# Substitutions in a minibinder against a spore coat protein U/FanG domain

The target was a spore coat protein U/FanG domain-containing protein from the Erythrobacter/Porphyrobacter group.

Target sequence: MTQIAYRIGPIAAASALFVSAPALAQTLSYDLTAEVGQVCGVYNAEGQTIEVDFGALANTPADQFIGRAAGDVTYRCNVRAGFTRTVSSQNGGYLTLGGNTTGDPARRIQFTMQHWGADGFNYQQLTTPRVSTHRDTATNQRYLRGEDARVWFRAYGVRAPAAGGAPAGTRVFAGEYRDTVTITIMAN

The site comprised two exposed strands and several nearby loops. A 91-residue minibinder paired with these through its first and fourth strands, while its opening loop and helix covered hydrophobic side chains.

Starting binder sequence: DIDDVDFSELDRMLRQLGMEFEFLLFLDDGKVKLWVEVKDANGNKTTGVSTVPSDDDNPNRVTLRMVFTRVGDSLKVRIYDKNGDLLFRYD

Structure prediction before any mutation:
Amino acid sequence: MTQIAYRIGPIAAASALFVSAPALAQTLSYDLTAEVGQVCGVYNAEGQTIEVDFGALANTPADQFIGRAAGDVTYRCNVRAGFTRTVSSQNGGYLTLGGNTTGDPARRIQFTMQHWGADGFNYQQLTTPRVSTHRDTATNQRYLRGEDARVWFRAYGVRAPAAGGAPAGTRVFAGEYRDTVTITIMAN
Amino acid sequence: DIDDVDFSELDRMLRQLGMEFEFLLFLDDGKVKLWVEVKDANGNKTTGVSTVPSDDDNPNRVTLRMVFTRVGDSLKVRIYDKNGDLLFRYD
């Protein structure tokens, strides 16, 4: 993918201590060739897949959560019409045991996502895909220049308190709970 | 080609003038557009947008000639397409 944004200008100048000879006229000429292919997408410095590990949620009460940062992403789009963003959770905002559906409360753990920046959203459970459209304005080329955003997740606790002579435990089966959240960018 | 261009002399000229220059190429309705901004020594910005003709054999490849002329404390900018037609002017 070709990046096409070029910025040329001075960094804050340190004081120049020398006096240059006066130049009555000075001409600089640049012949440039560029290929401006369509670049419209989202990327992350760590690659296409980010692993997020909440650790053990068994000691966290059901009305509390463990939060984890999922790192930064950058949106770039050189198409004036902008893009459509779809953010989806494979299991409707649940971590699931063994690839199960969301229908069994004993085999799922609720989680929420926050997308800060790039016209994002506060923490919510992705029970259905979140679809939105985005574009630059005439005076603000945020996506053309590259718009940074940050992603966080919260997974909710599953502790079951001691009751009826039984020790404290969990409201879900033991095992590894997984989901995949996907951000998909389509140029308009 | 554009990634290989050495702009250090332009950087020096602009620094001596207290000015800034930026350009961006993007796609709009299948055409390449050029956005340009010149910021003068007082912080005033001049911008322009124009359509850039592409090469006959590649609709995404464009050629630009950018000319920067300094006379004393004044800067003139001229940007031309492949046909020599003016895309942007600053005086």

All structures and binding outcomes were computed rather than measured. Each mutant was built on and compared with the reference, the best design up to that point. Substitutions always refer to the binder.

## F21G and R70H

F21G with R70H was predicted to weaken binding greatly. In the reference, binder F21 and R70 made backbone hydrogen bonds to target I8 and Q26, respectively. The mutant could not be placed reliably. Glycine may have loosened the first strand, but its effect could not be separated from that of histidine.

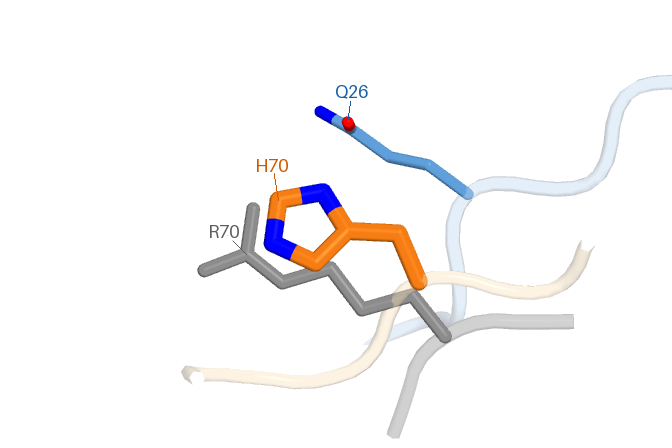
R70H near target Q26, with the old side chain gray, the new one orange and target residues blue. In every panel, a dashed line is a polar contact in that particular model; the description keeps to bonds found in a majority of the models.

## E20S and L24Y

With E20S and L24Y applied, predicted binding was reduced. Binder E20 had rested against target P10, whereas serine only grazed target I8 and G9. Tyrosine kept the leucine's contacts with target A5, L144 and R145, and binder I2 gained a hydrogen bond to target Y6. The bulkier ring may have fitted less comfortably, though the contacts offered no clear explanation.

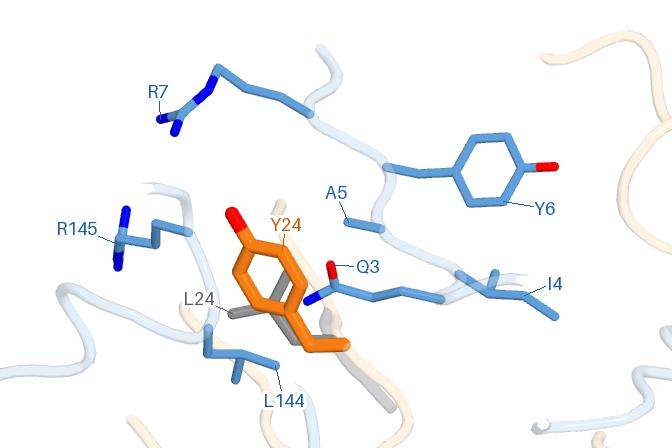
L24Y among target residues including A5, L144 and R145.

## R12Q and N60Y

The R12Q/N60Y mutant was a worse predicted binder than the reference. Binder R12, in the helix, had no persistent contact with the target, while loop residue N60 lay against target V36 and shared a backbone hydrogen bond with it. No dependable complex emerged. Tyrosine may have disturbed that loop, but neither substitution was isolated.

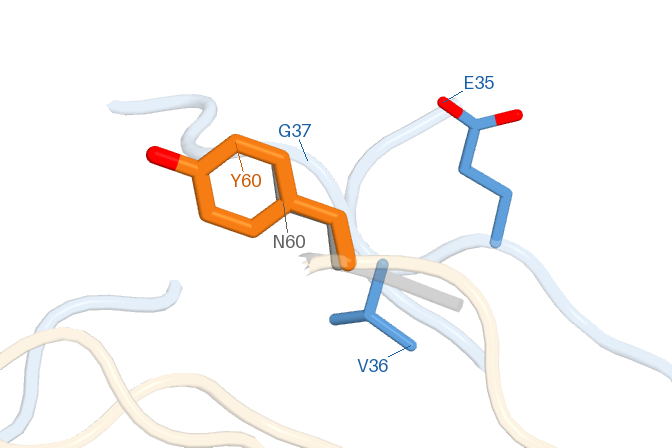
N60Y beside target E35, V36 and G37.

## V5I and T69H

The computed verdict on V5I with T69H was, in a word, worse. Binder V5 had nestled against target Y30 and L32, and T69 had only brushed target Q26 and T27. Both replacements added bulk, but the mutant's placement was too uncertain to show whether either caused crowding.

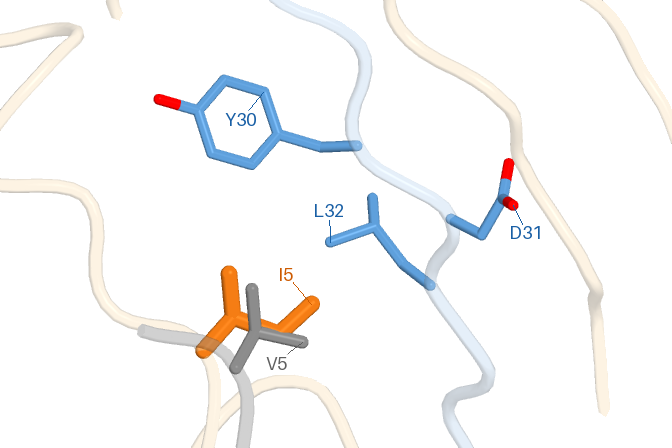
V5I beside target Y30, D31 and L32.

## F21V and L25D

F21V with L25D weakened predicted binding severely. Binder F21 had paired with the backbone of target I8, and L25 had lain against target V36. The mutant gave no trustworthy arrangement. Putting a carboxylate against a valine was a plausible cost, although the smaller side chain at binder position 21 may also have contributed.

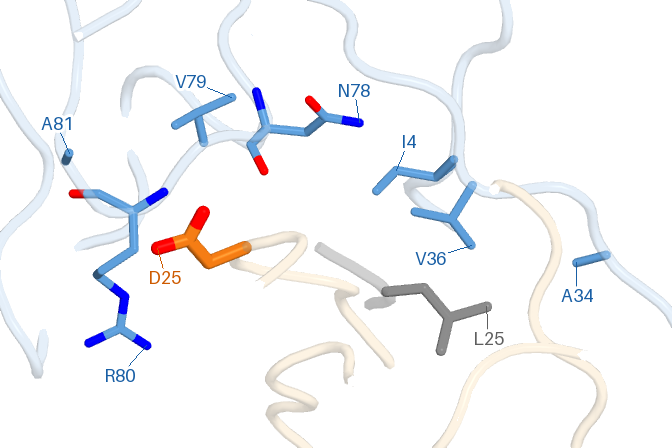
L25D laid onto the earlier design's pose, with target residues including A34, V36 and V79.

## D1S and T63H

With D1S and T63H applied, binding was expected to be enhanced. Binder position 1 made only glancing contact with target T33 before and after. At binder position 63, threonine had scarcely reached target L32 and T33, whereas histidine lay against T33 and hydrogen-bonded to it. Binder N60 also gained a hydrogen bond to the backbone of target V36. Histidine's longer polar side chain offered a likely explanation, though it was not tested alone. Both substitutions were carried forward.

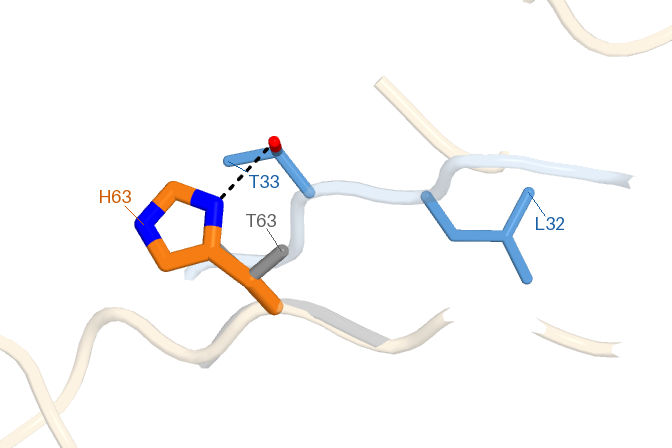
T63H beside target L32 and T33.

## E20S

The E20S mutant was about as good a predicted binder as the reference, which was retained. Neither glutamate nor serine held a lasting target contact in this background. This pointed to L24Y as the likelier cause of the earlier E20S/L24Y decline, although the reference had since changed.

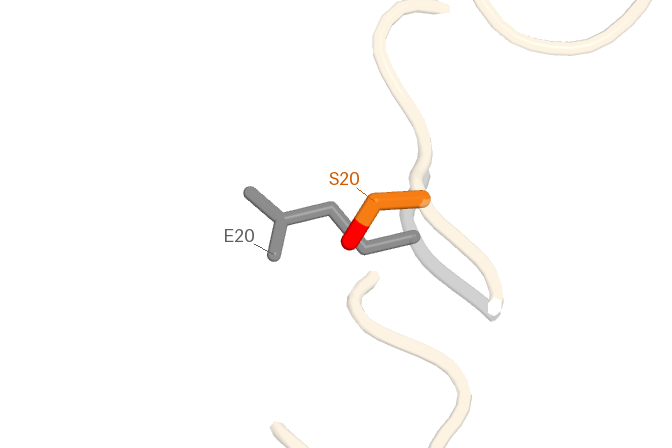
E20S, with no target residue close enough to be drawn.

## F26W and T69I

For F26W with T69I, the prediction was far worse. Binder F26 had sat against target N78, R80 and L144, while T69 was marginal to the interface, near target Q26 and T27. The mutant had no reliable bound structure. The extensive contacts of phenylalanine made its replacement the stronger suspect, but the pair could not settle this.

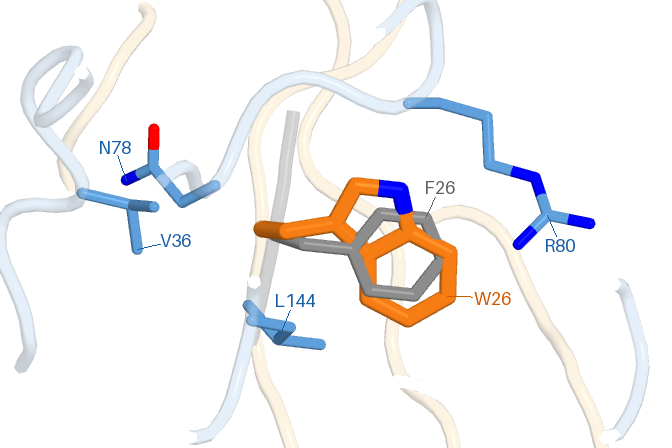
F26W laid onto the earlier design's pose, with target V36, N78, R80 and L144.

## L24A

L24A improved predicted binding. In the reference, leucine touched only target L144, whereas alanine contacted both A5 and L144. Binder W35 also came to rest against target R145, and binder E37 formed a salt bridge with that arginine. Trimming the side chain probably let the target loop settle against the binder's second strand, a reading consistent with the decline in the tyrosine mutant. L24A joined the reference.

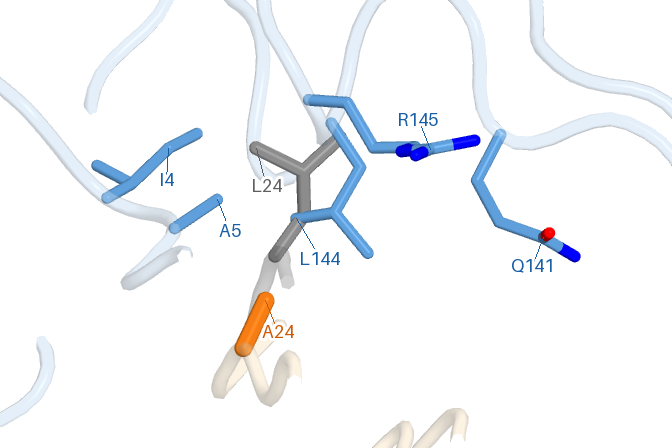
L24A among target I4, A5, Q141, L144 and R145.

## F26W

With F26W applied alone, predicted binding was sharply reduced. Tryptophan kept the phenylalanine's contact with target L144 but lost target N78 and R80. The salt bridge from binder E22 to target R145 disappeared too, as did the contacts of binder A24 with target L144 and binder L27 with target Q38. The larger ring apparently fitted poorly between these loops and displaced its neighbours.

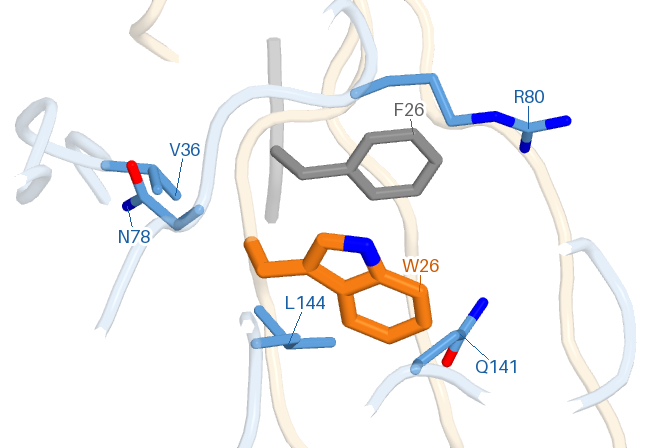
F26W among target V36, N78, R80, Q141 and L144.

## N60D

The N60D mutant was modelled as a worse binder than the reference. The backbone hydrogen bond to target V36 persisted, and binder E22 gained contact with target Y6, so the contacts did not explain the decline. Aspartate lacks asparagine's side-chain hydrogen-bond donor, and its charge may have been unwelcome near target E35.

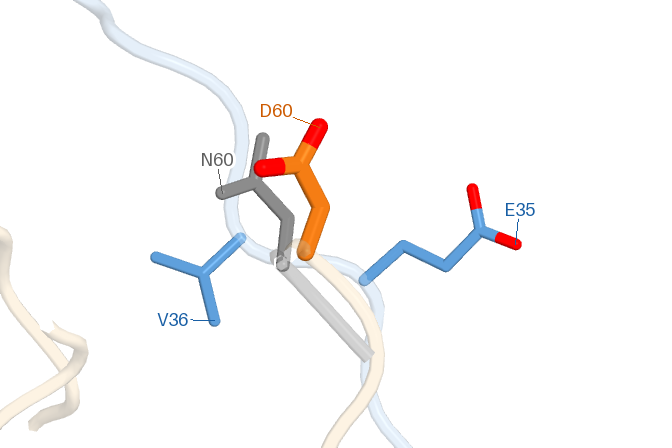
N60D beside target E35 and V36.

## D3M and M66K

D3M with M66K came out far worse in the prediction. Binder D3 had hydrogen-bonded to target Y6, and methionine made no consistent contact in its place. Lysine at binder position 66 kept the backbone bond to target Y30 and the contact with target L32, but brought a charge to a hydrophobic patch. The salt bridge from binder E37 to target R145 was also lost. Either substitution could have been responsible.

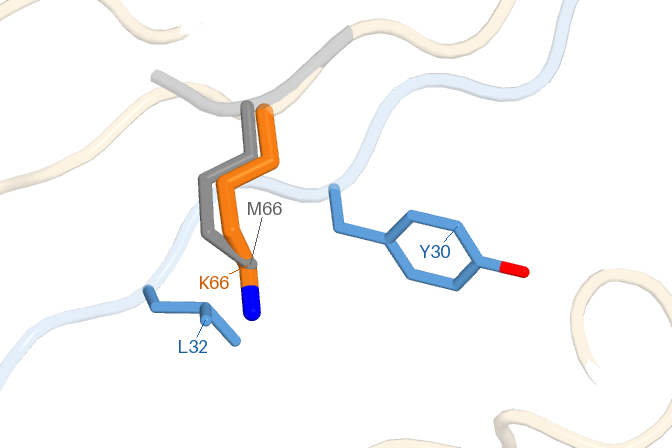
M66K beside target Y30 and L32.

## F26L

F26L was predicted to weaken binding greatly. Where phenylalanine had met target N78, R80 and L144, leucine left no credible complex to inspect. With both a larger and a smaller hydrophobic residue faring badly, the position appeared to need the particular size and flat shape of a phenyl ring.

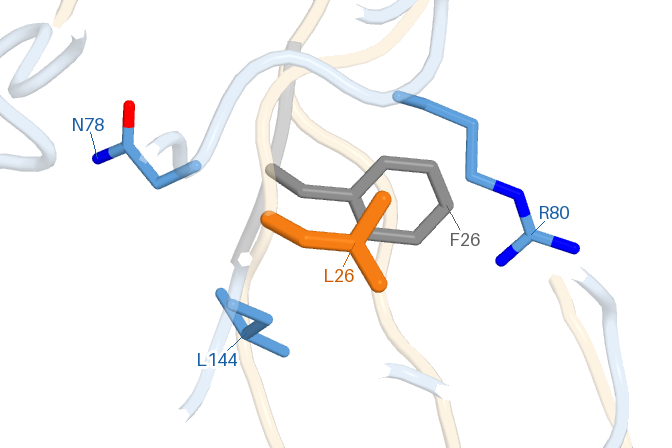
F26L among target N78, R80 and L144.

## L27V and L64W

With L27V and L64W applied, computed binding fell steeply. Valine still touched target V36, but lost the leucine's contact with target Q38 and its backbone bonds to target N78 and R80, bonding to the backbone of target T2 instead. Tryptophan kept the backbone bond to target L32 and added contacts along target L32 to A34. Meanwhile, binder I2 lost target A34 and binder A24 lost target L144. The interface seemed to have rearranged, though neither substitution could be singled out.

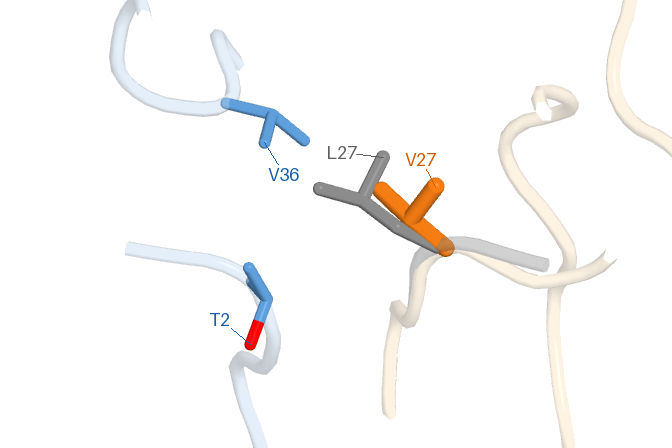
L27V near target T2 and V36, with the old binder laid onto the new pose.

## E20S and F21L

The E20S/F21L mutant was a better predicted binder than the reference. Binder E20 had skimmed target I8 to I11, whereas serine settled against target G9. Leucine preserved the backbone bond to target I8, while binder R15 gained contact with target G9 and binder E22 with target R145. The earlier neutral E20S result hinted at a role for leucine, perhaps in letting the strand sit closer, but that test used another background and F21L was never isolated. Both substitutions were carried forward.

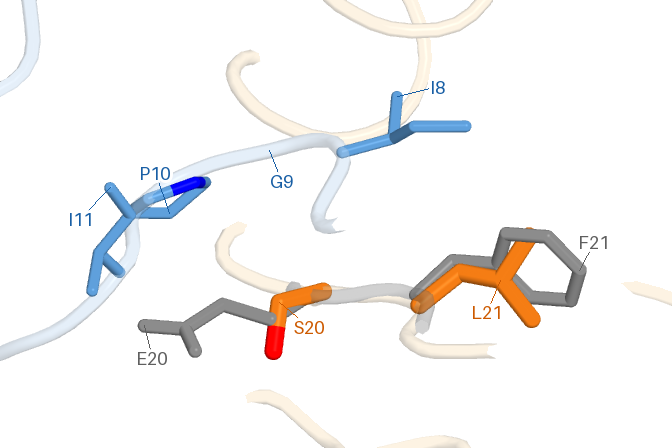
E20S and F21L beside target I8, G9, P10 and I11.

## M19F and S20P

M19F with S20P was, in a word, neutral for predicted binding. Binder position 19 remained peripheral, near target P10, and proline exchanged the serine's contact with target G9 for one with P10. Binder E37 lost its salt bridge to target R145, while binder K45 no longer sat near that like charge. These changes may have offset each other. The reference was retained.

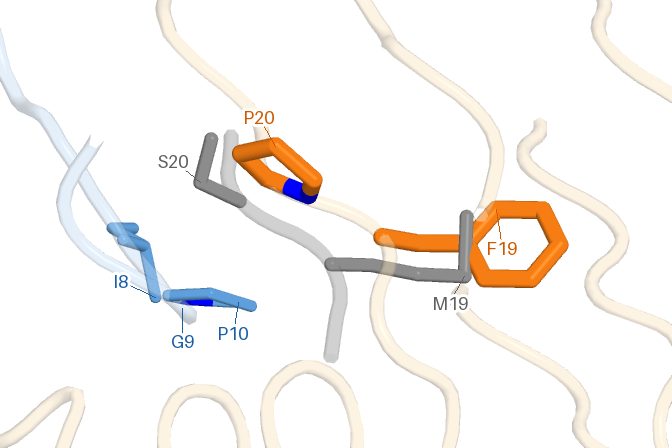
S20P and M19F beside target I8, G9 and P10.

## The resulting design

The best design carried D1S, E20S, F21L, L24A and T63H. It was predicted to bind far better than the starting design, with a confidently modelled interface.

Final binder sequence: SIDDVDFSELDRMLRQLGMSLEFALFLDDGKVKLWVEVKDANGNKTTGVSTVPSDDDNPNRVHLRMVFTRVGDSLKVRIYDKNGDLLFRYD

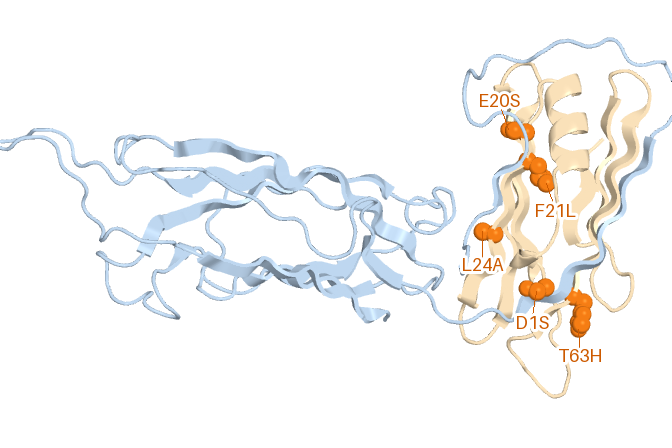
The whole final complex, with the target pale blue, the binder pale orange and side chains that differ from the start as orange spheres.

## What the target wants from a binder

The predictions favored backbone pairing along both target strands, with binder L21 and F23 meeting target I8 and Y6, and binder V62 to R70 following target A34 to Q26. Hydrophobic binder residues I2, V5, F7, L10 and M66 covered target Y30, L32 and their neighbours, while binder L25 and L27 covered target V36.

The clearest binder preferences were phenylalanine at 26, a small side chain at 24 and asparagine over aspartate at 60. Binder E22 and E37 supplied acidic partners for target R145. Histidine at binder position 63 and leucine at 21 were favored only within pairs, and position 20 appeared tolerant.

The predictions argued against resizing binder F26 or making position 60 acidic. Less certainly, because the evidence came from paired substitutions, they discouraged bulk at binder positions 24 and 64, charge at 25 and 66, glycine at 21 and shortening L27.